The target is the bacterial imidazole glycerol phosphate synthase subunit HisF.

Target sequence: MLRPRIIPCLLLHDGGLVKTRRFGEPRYVGDPINAVKIFNEKQVDELCFLDIDATSKGQEPDFDLLRKIAVESRMPLCYGGGIRTAEQAERIIKLGVEKISVSAAALERPELISEIAAAIGRQSVSVVLDVKANRFPFKGYTVLTHNGTRKTGADPVAFAAQAQALGAGEIVINSIDRDGMMEGYDIDLARAVRAATDIPMTVVGGAGKVEDMQALLDAIGTAGAAAGSLFVFKGKYRAVLINYSRPQANG

Starting minibinder sequence: SIVEQLKEYGAVPDIPDDELEELLDKMKNYDYLLLFKDDKVYVIIFKKDGKYYVRFPDGTEVELN

Here is the predicted structure of the unmutated complex.
């Protein structure tokens, strides 16, 4: 029986981990290797790293850092940031990373999804859509790239369906509006994407308590519920609490 | 107290005692509290088997009462 995946989502910036609010205001929260060691002890379902610099600055993945993370991790890893070719994806998988995520490069050239899937298998290909709600009174959503700075004009529901048809094994939706706000997930967006696809799905952005994860799972069924601030908590003082909890014991 | 022992080791962060105690009280087994000084992690408090430990930069771990 497949279970919900509860996924710490960790952002890489200048080789360190940061937290953001609405994709801005990065605040340092620790070293990625230390975070991996800590999460190793918590029986985490999956650990996701997103390099917010690599995409926005047109840089390749930091393969040396990824190798160190992969060697240390005893959890399934997902990595996104700076992947523009199937060869790069293969290099990351060979390091011991289970799954890769593409965003900007896939939106620029959707055929990249199929090329990567042919090289590493569809189960290892995730497409991340960073999504912002259109301003009232306009309906709908717009996909952005480059750490939320570039509009693509793409509809996330339509592109999720296209990504599936091109060979993606998972869709990740990441709400820019809810990032770091700890006010709950965008359930309406999650439902819309769920209805348009039948591959695994993960939702990021907005979780502030375990009940928010349960609400997402109640709305869309078995999925990945990812969180940053919930599991790597930083208030106004110079202390960071790293924790991990599931919405249901043995559920 | 845990906060008093941290002070004896010189491991007091720039955080009020009551806020630090609140964070410590929230910790479950295998939770970690990273304490920063000069924008670097300088000690890590963690919980195992209901007991608190502090890890120093040199890797030394000491059980707290």
């Amino acid at each position: 029986m497949l279970r919900p995946r509860i996924i710490p989502c960790l952002l890489l910036h200048d080789g360190g981990l940061v937290k953001t609010r609405r994709f801005g205001e990065p605040r340092y929260v620790g070293d990625p290797i230390n975070a991996v060691k800590i999460f190793n002890e918590k029986q985490v379902d999956e650990l996701c790293f997103l390099d917010i610099d690599a995409t926005s600055k047109g840089q390749e993945p930091d393969f040396d850092l990824l190798r160190k993370i992969a060697v240390e991790s005893r959890m399934p890893l997902c990595y996104g940031g700076g992947i523009r070719t199937a060869e790069q994806a293969e290099r990351i998988i060979k390091l011991g990373v289970e799954k890769i995520s593409v965003s900007a490069a896939a939106l620029e050239r959707p055929e990249l999804i199929s090329e990567i899937a042919a090289a590493i298998g569809r189960q290892s290909v995730s497409v991340v859509l960073d999504v912002k709600a259109n301003r009232f009174p306009f309906k709908g959503y717009t996909v952005l790239t480059h750490n939320g700075t570039r509009k693509t004009g793409a509809d996330p529901v339509a592109f999720a369906a296209q990504a599936q048809a091109l060979g993606a094994g998972e869709i990740v939706i990441n709400s820019i509006d809810r990032d770091g706000m700890m006010e709950g997930y965008d359930i309406d967006l999650a439902r819309a994407v769920r209805a348009a696809t039948d591959i695994p799905m993960t939702v990021v952005g907005g979780a502030g308590k375990v009940e928010d994860m349960q609400a997402l799972l109640d709305a869309i069924g078995t999925a990945g519920a990812a969180a940053g601030s919930l599991f790597v908590f930083k208030g106004k003082y110079r202390a960071v609490l790293i924790n991990y909890s599931r919405p249901q014991a043995n559920g | 107290s845990i906060v008093e022992q941290l002070k004896e080791y010189g491991a007091v962060p720039d955080i009020p005692d009551d806020e630090l105690e609140e964070l410590l009280d929230k910790m479950k087994n295998y939770d970690y509290l990273l304490l920063f000084k000069d924008d670097k992690v300088y000690v890590i408090i963690f919980k195992k088997d209901g007991k608190y430990y502090v890890r120093f930069p040199d890797g030394t771990e000491v059980e707290l009462n």

All structures and binding outcomes described here are computational predictions, not measurements.

## Variant 1: K48R

Lys48, on the binder's second strand, has no steady contact with the target. With arginine in its place, the variant ranks lower than the starting sequence, which remains the working design. No reliable bound structure emerges. The charge is conserved, and the contacts do not explain the loss.

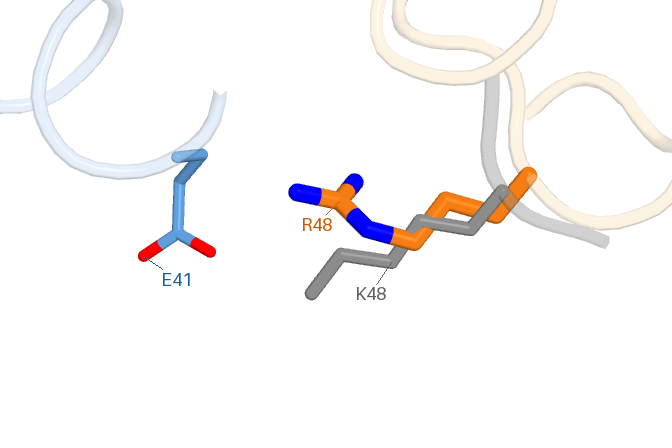
K48R near target Glu41, with the old side chain in gray, the new one in orange and the target in blue. In every panel, a dashed line is a polar contact in that particular model; only those that persist from model to model count as bonds in the text.

## Variant 2: I15F

Binder Ile15, a loop residue resting against target Tyr237, becomes phenylalanine. The predicted effect is strongly negative, and the binder can no longer be placed with confidence. The flat ring may lose isoleucine's fit while offering no polar group to compensate.

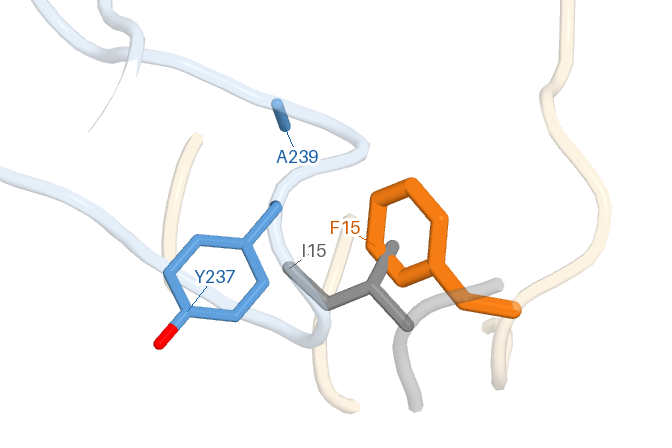
I15F with target Tyr237 and Ala239.

## Variant 3: L34K

Lysine replaces Leu34, which on the binder's first strand forms a backbone hydrogen bond with target Val240 and packs against target Ile242. The variant is a far poorer predicted binder, with no dependable pose. Lysine can make the same backbone bond, so the likely cost is burying a charge against a hydrophobic surface.

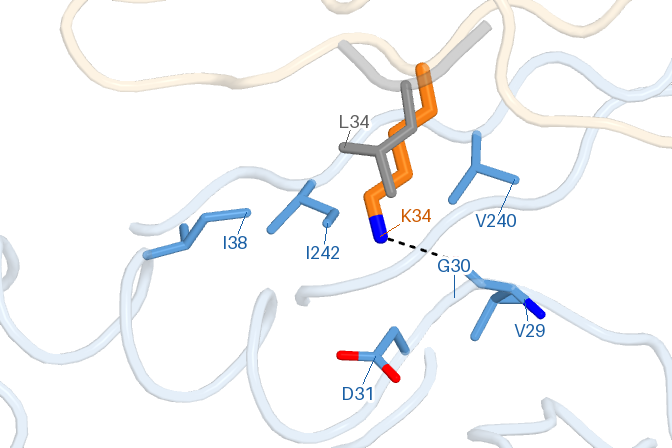
L34K among target residues including Val29, Ile38, Val240 and Ile242.

## Variant 4: L35F

The next binder residue, Leu35, only grazes target Arg238 and Ala239. Mutating it to phenylalanine is predicted to diminish binding greatly, and the complex becomes uncertain. Such light contacts hardly account for this, but the ring may disturb how the strand sits within the binder.

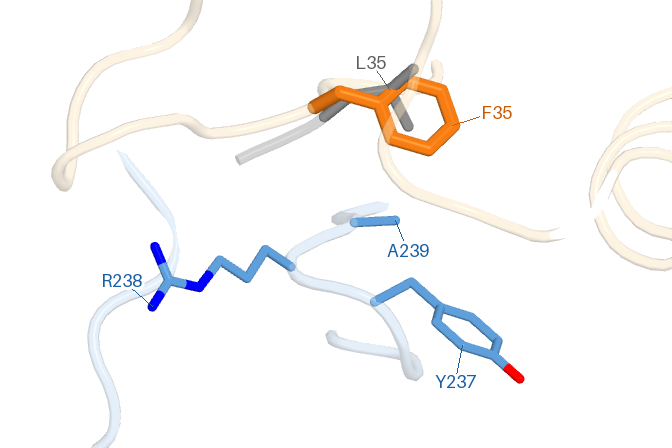
L35F with target Tyr237, Arg238 and Ala239.

## Variant 5: L35V

The same leucine, at the fringe of target Arg238 and Ala239, now becomes the smaller, β-branched valine. This variant ranks far lower and lacks a reliable pose. Since larger and smaller hydrophobic residues both fare badly, the position probably depends on leucine's particular shape.

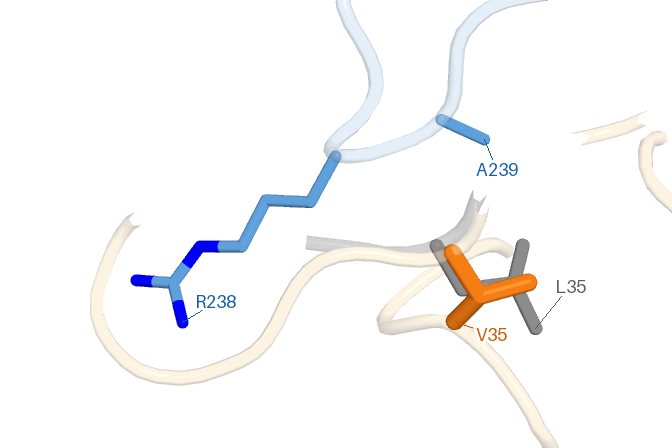
L35V beside target Arg238 and Ala239.

## Variant 6: P13F

Phenylalanine replaces Pro13, a binder loop residue with no lasting target contact. The result is a much poorer predicted binder whose placement is unresolved. Proline restricts backbone rotation, so it may support the interface indirectly by shaping the loop.

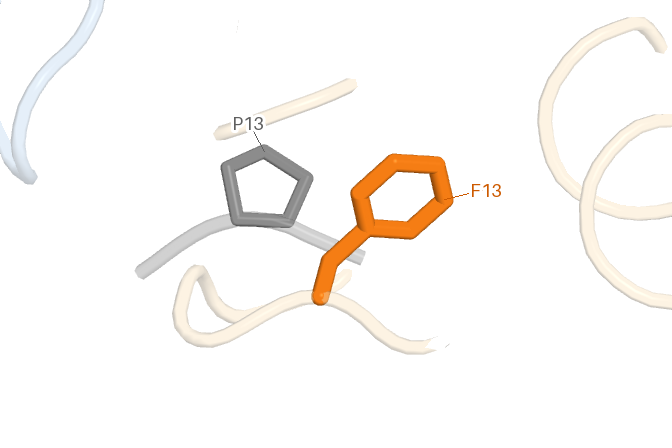
P13F, with no target residue close enough to be drawn.

## Variant 7: F36L

Phe36, on the binder's first strand, lies against target Tyr28, Arg238 and Val240 and shares a backbone hydrogen bond with Arg238. Changing it to leucine is predicted to boost binding, and F36L enters the working design.

Leu36 keeps these contacts and adds target Val29. Binder Leu23 and Leu33 now reach target Ala239, although binder Asp39 loses its salt bridge to target Arg238. The smaller, still hydrophobic side chain may let the surfaces settle closer together.

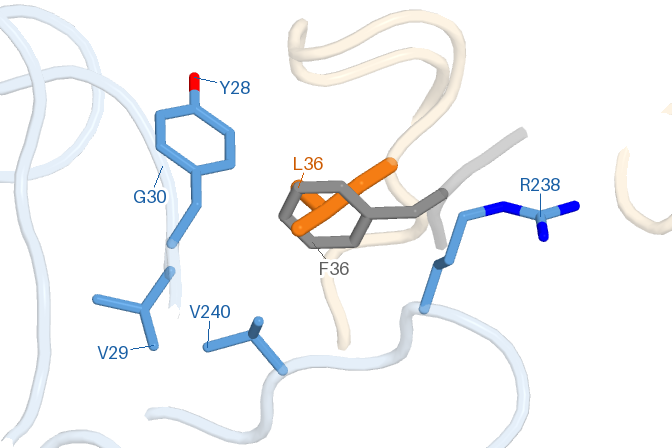
F36L with target Tyr28, Val29, Gly30, Arg238 and Val240.

## Variant 8: E19Q

Glu19, in a binder loop, leans on target Tyr237. Glutamine removes its charge while preserving its length. The variant ranks about the same and is not carried forward. Gln19 meets the same tyrosine, suggesting that this contact does not need a charge.

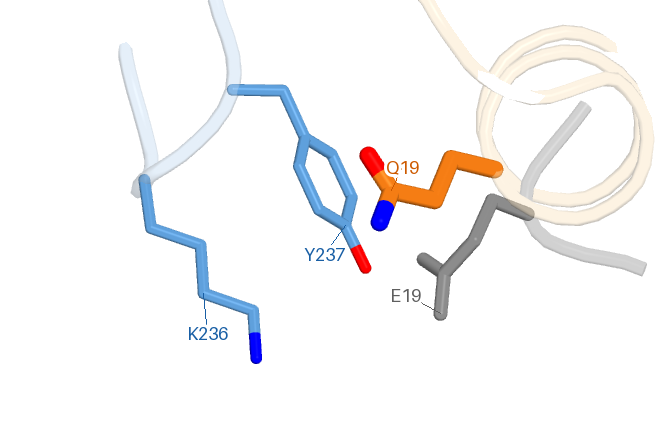
E19Q beside target Lys236 and Tyr237.

## Variant 9: N29D

Aspartate replaces Asn29 in the binder's second helix, where the backbone hydrogen-bonds to target Asn243. The predicted effect is roughly neutral, so asparagine stays.

Asp29 only brushes target Lys42. Binder Tyr30 gains a backbone hydrogen bond to that lysine, and binder Asp31 meets target Asn243, but packing against target Phe233, Ala239 and Leu241 is reduced. The gains and losses plausibly cancel.

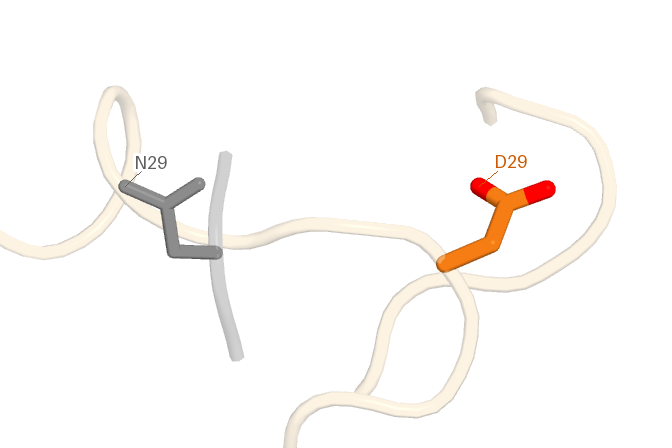
N29D, with the old binder laid onto the new pose and no target residue near enough to draw.

## Variant 10: L23R

Leu23, also in the binder's second helix, touches target Ala239 and is mutated to arginine. The variant ranks far below the working design, with no trustworthy bound arrangement. Alanine's methyl group cannot stabilize a charge, so a long, charged side chain is probably a poor partner.

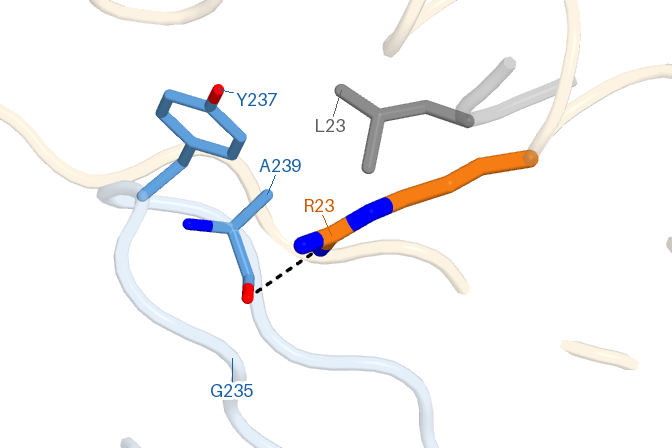
L23R with target Gly235, Tyr237 and Ala239.

## Variant 11: Y32V

On the binder's first strand, Tyr32 covers target Ile38 and Ile242, hydrogen-bonds to target Glu41 and pairs its backbone with Ile242. Substituting valine has a strongly negative predicted effect and leaves the pose uncertain. Valine suits strands, but it lacks a hydroxyl and is probably too short to span these partners.

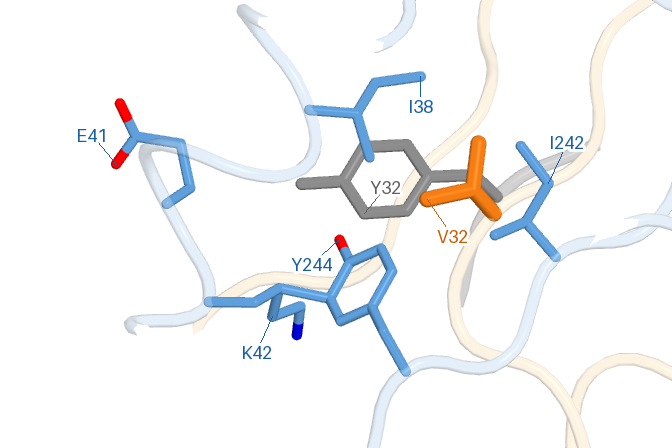
Y32V with target Ile38, Glu41, Lys42, Ile242 and Tyr244.

## Variant 12: I15Y

Binder Ile15, still against target Tyr237, becomes tyrosine. This variant is a better predicted binder, and I15Y joins F36L in the working design.

Tyr15 lies along target Arg238 and hydrogen-bonds to its backbone. The backbone of binder Asp14 also bonds to Arg238, while binder Glu22 gains packing and a hydrogen bond with target Tyr237. In exchange, binder Pro16 leaves Tyr237, and binder Leu33 and Leu35 leave target Ala239. The contrast with phenylalanine suggests that the hydroxyl matters, although I15F was tested without F36L.

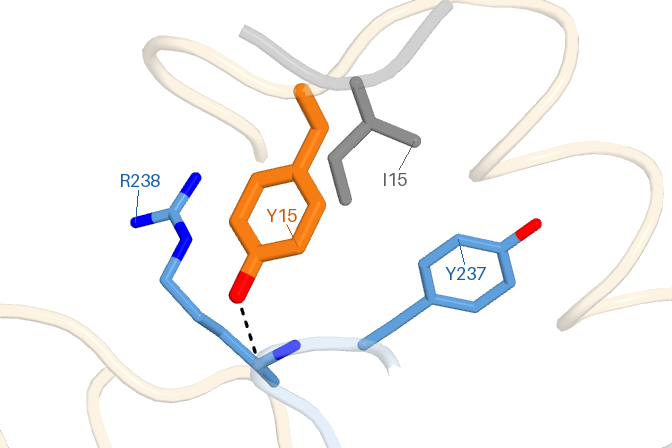
I15Y beside target Tyr237 and Arg238.

## Variant 13: K40F

Lys40, on the binder's second strand, skims target Tyr28. With phenylalanine here, predicted binding is essentially unchanged, and the mutation is set aside. The backbone of binder Asp39 gains a hydrogen bond to Tyr28, but the new ring scarcely reaches that tyrosine and probably buries little surface.

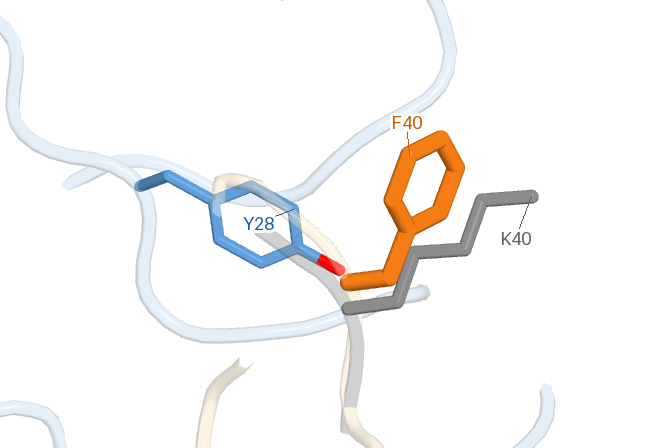
K40F near target Tyr28.

## Variant 14: Y15K

Lysine replaces binder Tyr15, which packs against target Arg238 and bonds to its backbone. The mutation is predicted to diminish binding sharply, and no reliable complex is found. Losing the ring and placing a positive charge beside arginine may both contribute.

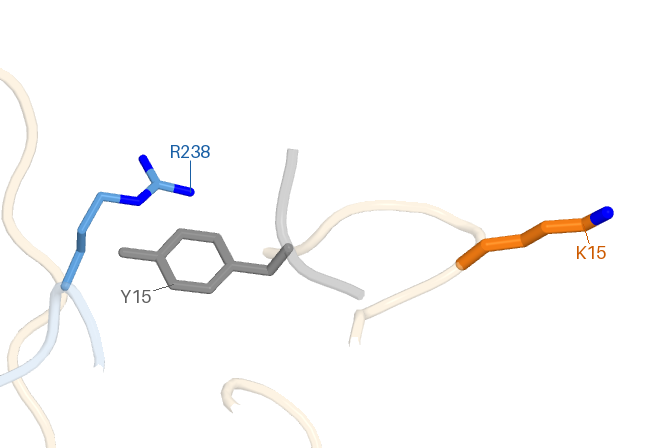
Y15K laid onto the earlier design's pose, beside target Arg238.

## Variant 15: Y15D

Binder Tyr15 next becomes aspartate, opposite in charge to its target partner Arg238. The variant ranks far lower and cannot be confidently positioned. Complementary charge apparently cannot replace tyrosine's reach and packing surface.

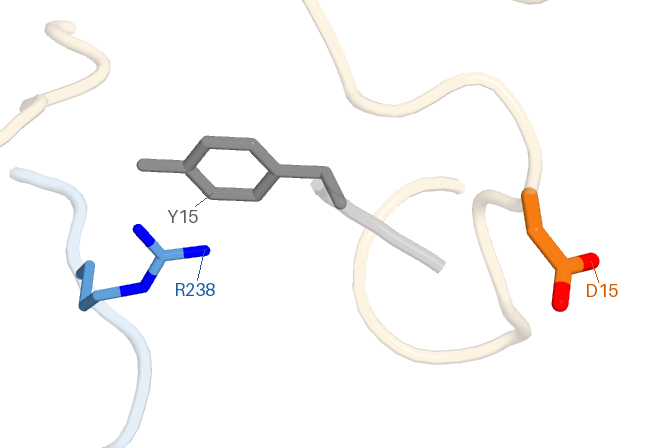
Y15D laid onto the earlier design's pose, beside target Arg238.

## Variant 16: Y32D

Aspartate replaces binder Tyr32, the partner of target Ile38, Glu41 and Ile242. This is a far poorer predicted binder, without a settled pose. As with valine, the missing ring and hydroxyl are the likely cause, and repulsion from Glu41 may add to the cost.

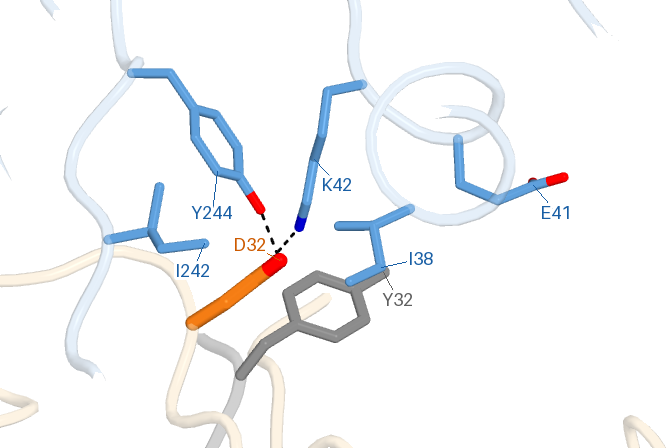
Y32D with target Ile38, Glu41, Lys42, Ile242 and Tyr244.

## Variant 17: E19D

Binder Glu19, in contact with target Tyr237, is shortened by one methylene group to aspartate. The predicted effect is positive, and the working design takes on E19D.

Asp19 itself has no steady target contact. Instead, binder Asp18 now packs against target Arg238 and hydrogen-bonds to the backbones of Arg238 and Ala239, while binder Asp14, Tyr15 and Leu36 lose their hydrogen bonds to Arg238. The benefit seems indirect: the shorter side chain may favor a loop conformation that presents its neighbor to the target.

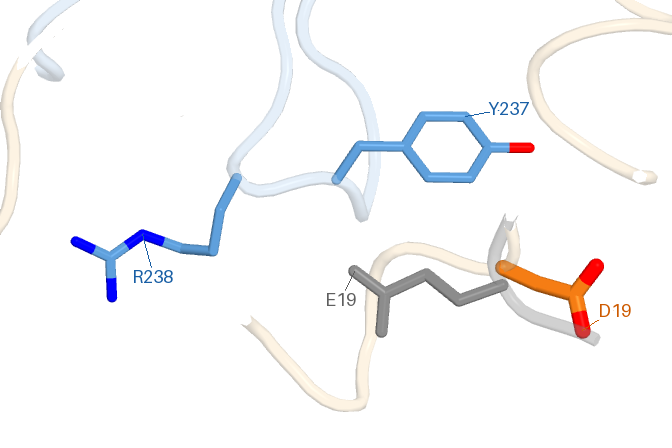
E19D with target Tyr237 and Arg238.

## Variant 18: L23Y

Binder Leu23, now against target Tyr237 and Ala239, becomes tyrosine. The variant ranks much lower, so leucine is retained.

Tyr23 contacts target Gly235 and Ala239 and hydrogen-bonds to the backbone of target Lys236. Binder Leu36 regains its backbone bond to target Arg238 and its packing against target Val240. However, binder Asp18 loses its hydrogen bonds to Arg238 and Ala239 and its packing against Arg238. The larger residue probably displaces interactions worth more than those it creates.

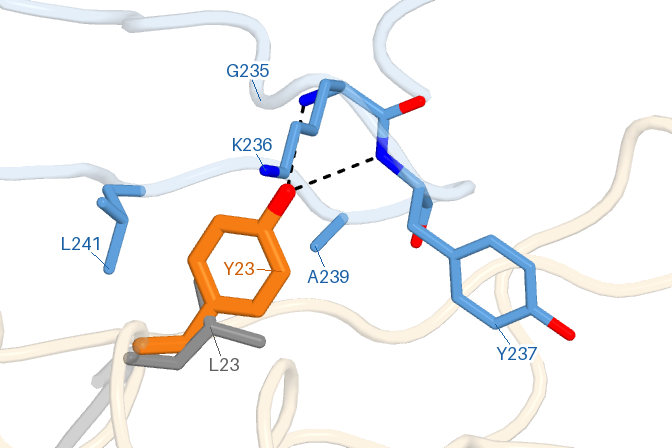
L23Y with target Gly235, Lys236, Tyr237, Ala239 and Leu241.

## The resulting design

The best design combines F36L, I15Y and E19D. It is a far better predicted binder than the starting sequence, and its interface is modelled with confidence.

Final sequence: SIVEQLKEYGAVPDYPDDDLEELLDKMKNYDYLLLLKDDKVYVIIFKKDGKYYVRFPDGTEVELN

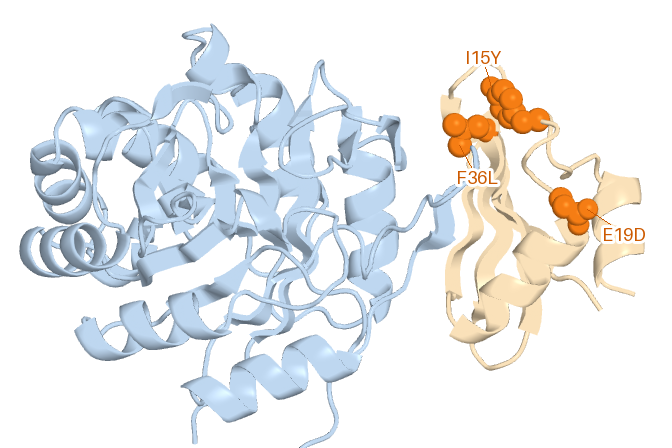
The final complex, with the target in pale blue, the binder in pale orange and the side chains changed by I15Y, E19D and F36L as orange spheres.

The predictions favor a binder strand that pairs its backbone with target Val240 and Ile242 and covers the nearby hydrophobic surface. On that strand, they favor tyrosine at 32 against target Ile38 and Ile242, leucine at 34 and 35, and leucine over phenylalanine at 36 beside target Tyr28. Salt bridges flank this core, joining binder Asp31, Asp39 and Lys48 to target Lys42, Arg238 and Glu41, respectively, though their individual contributions are not established.

The target loop from Lys236 to Ala239 provides the other main anchor. Here the predictions favor a binder with tyrosine at 15, a compact hydrophobic leucine at 23, and aspartate at 19, which appears to help binder Asp18 reach the target backbone.

They disfavor charged replacements at binder positions 15, 23, 32 and 34, phenylalanine at 15, a small residue at 32 and a bulky ring at 23. They also favor keeping binder Pro13, Leu35 and Lys48, where mutations diminish predicted binding even though these residues have little or no target contact in the starting design.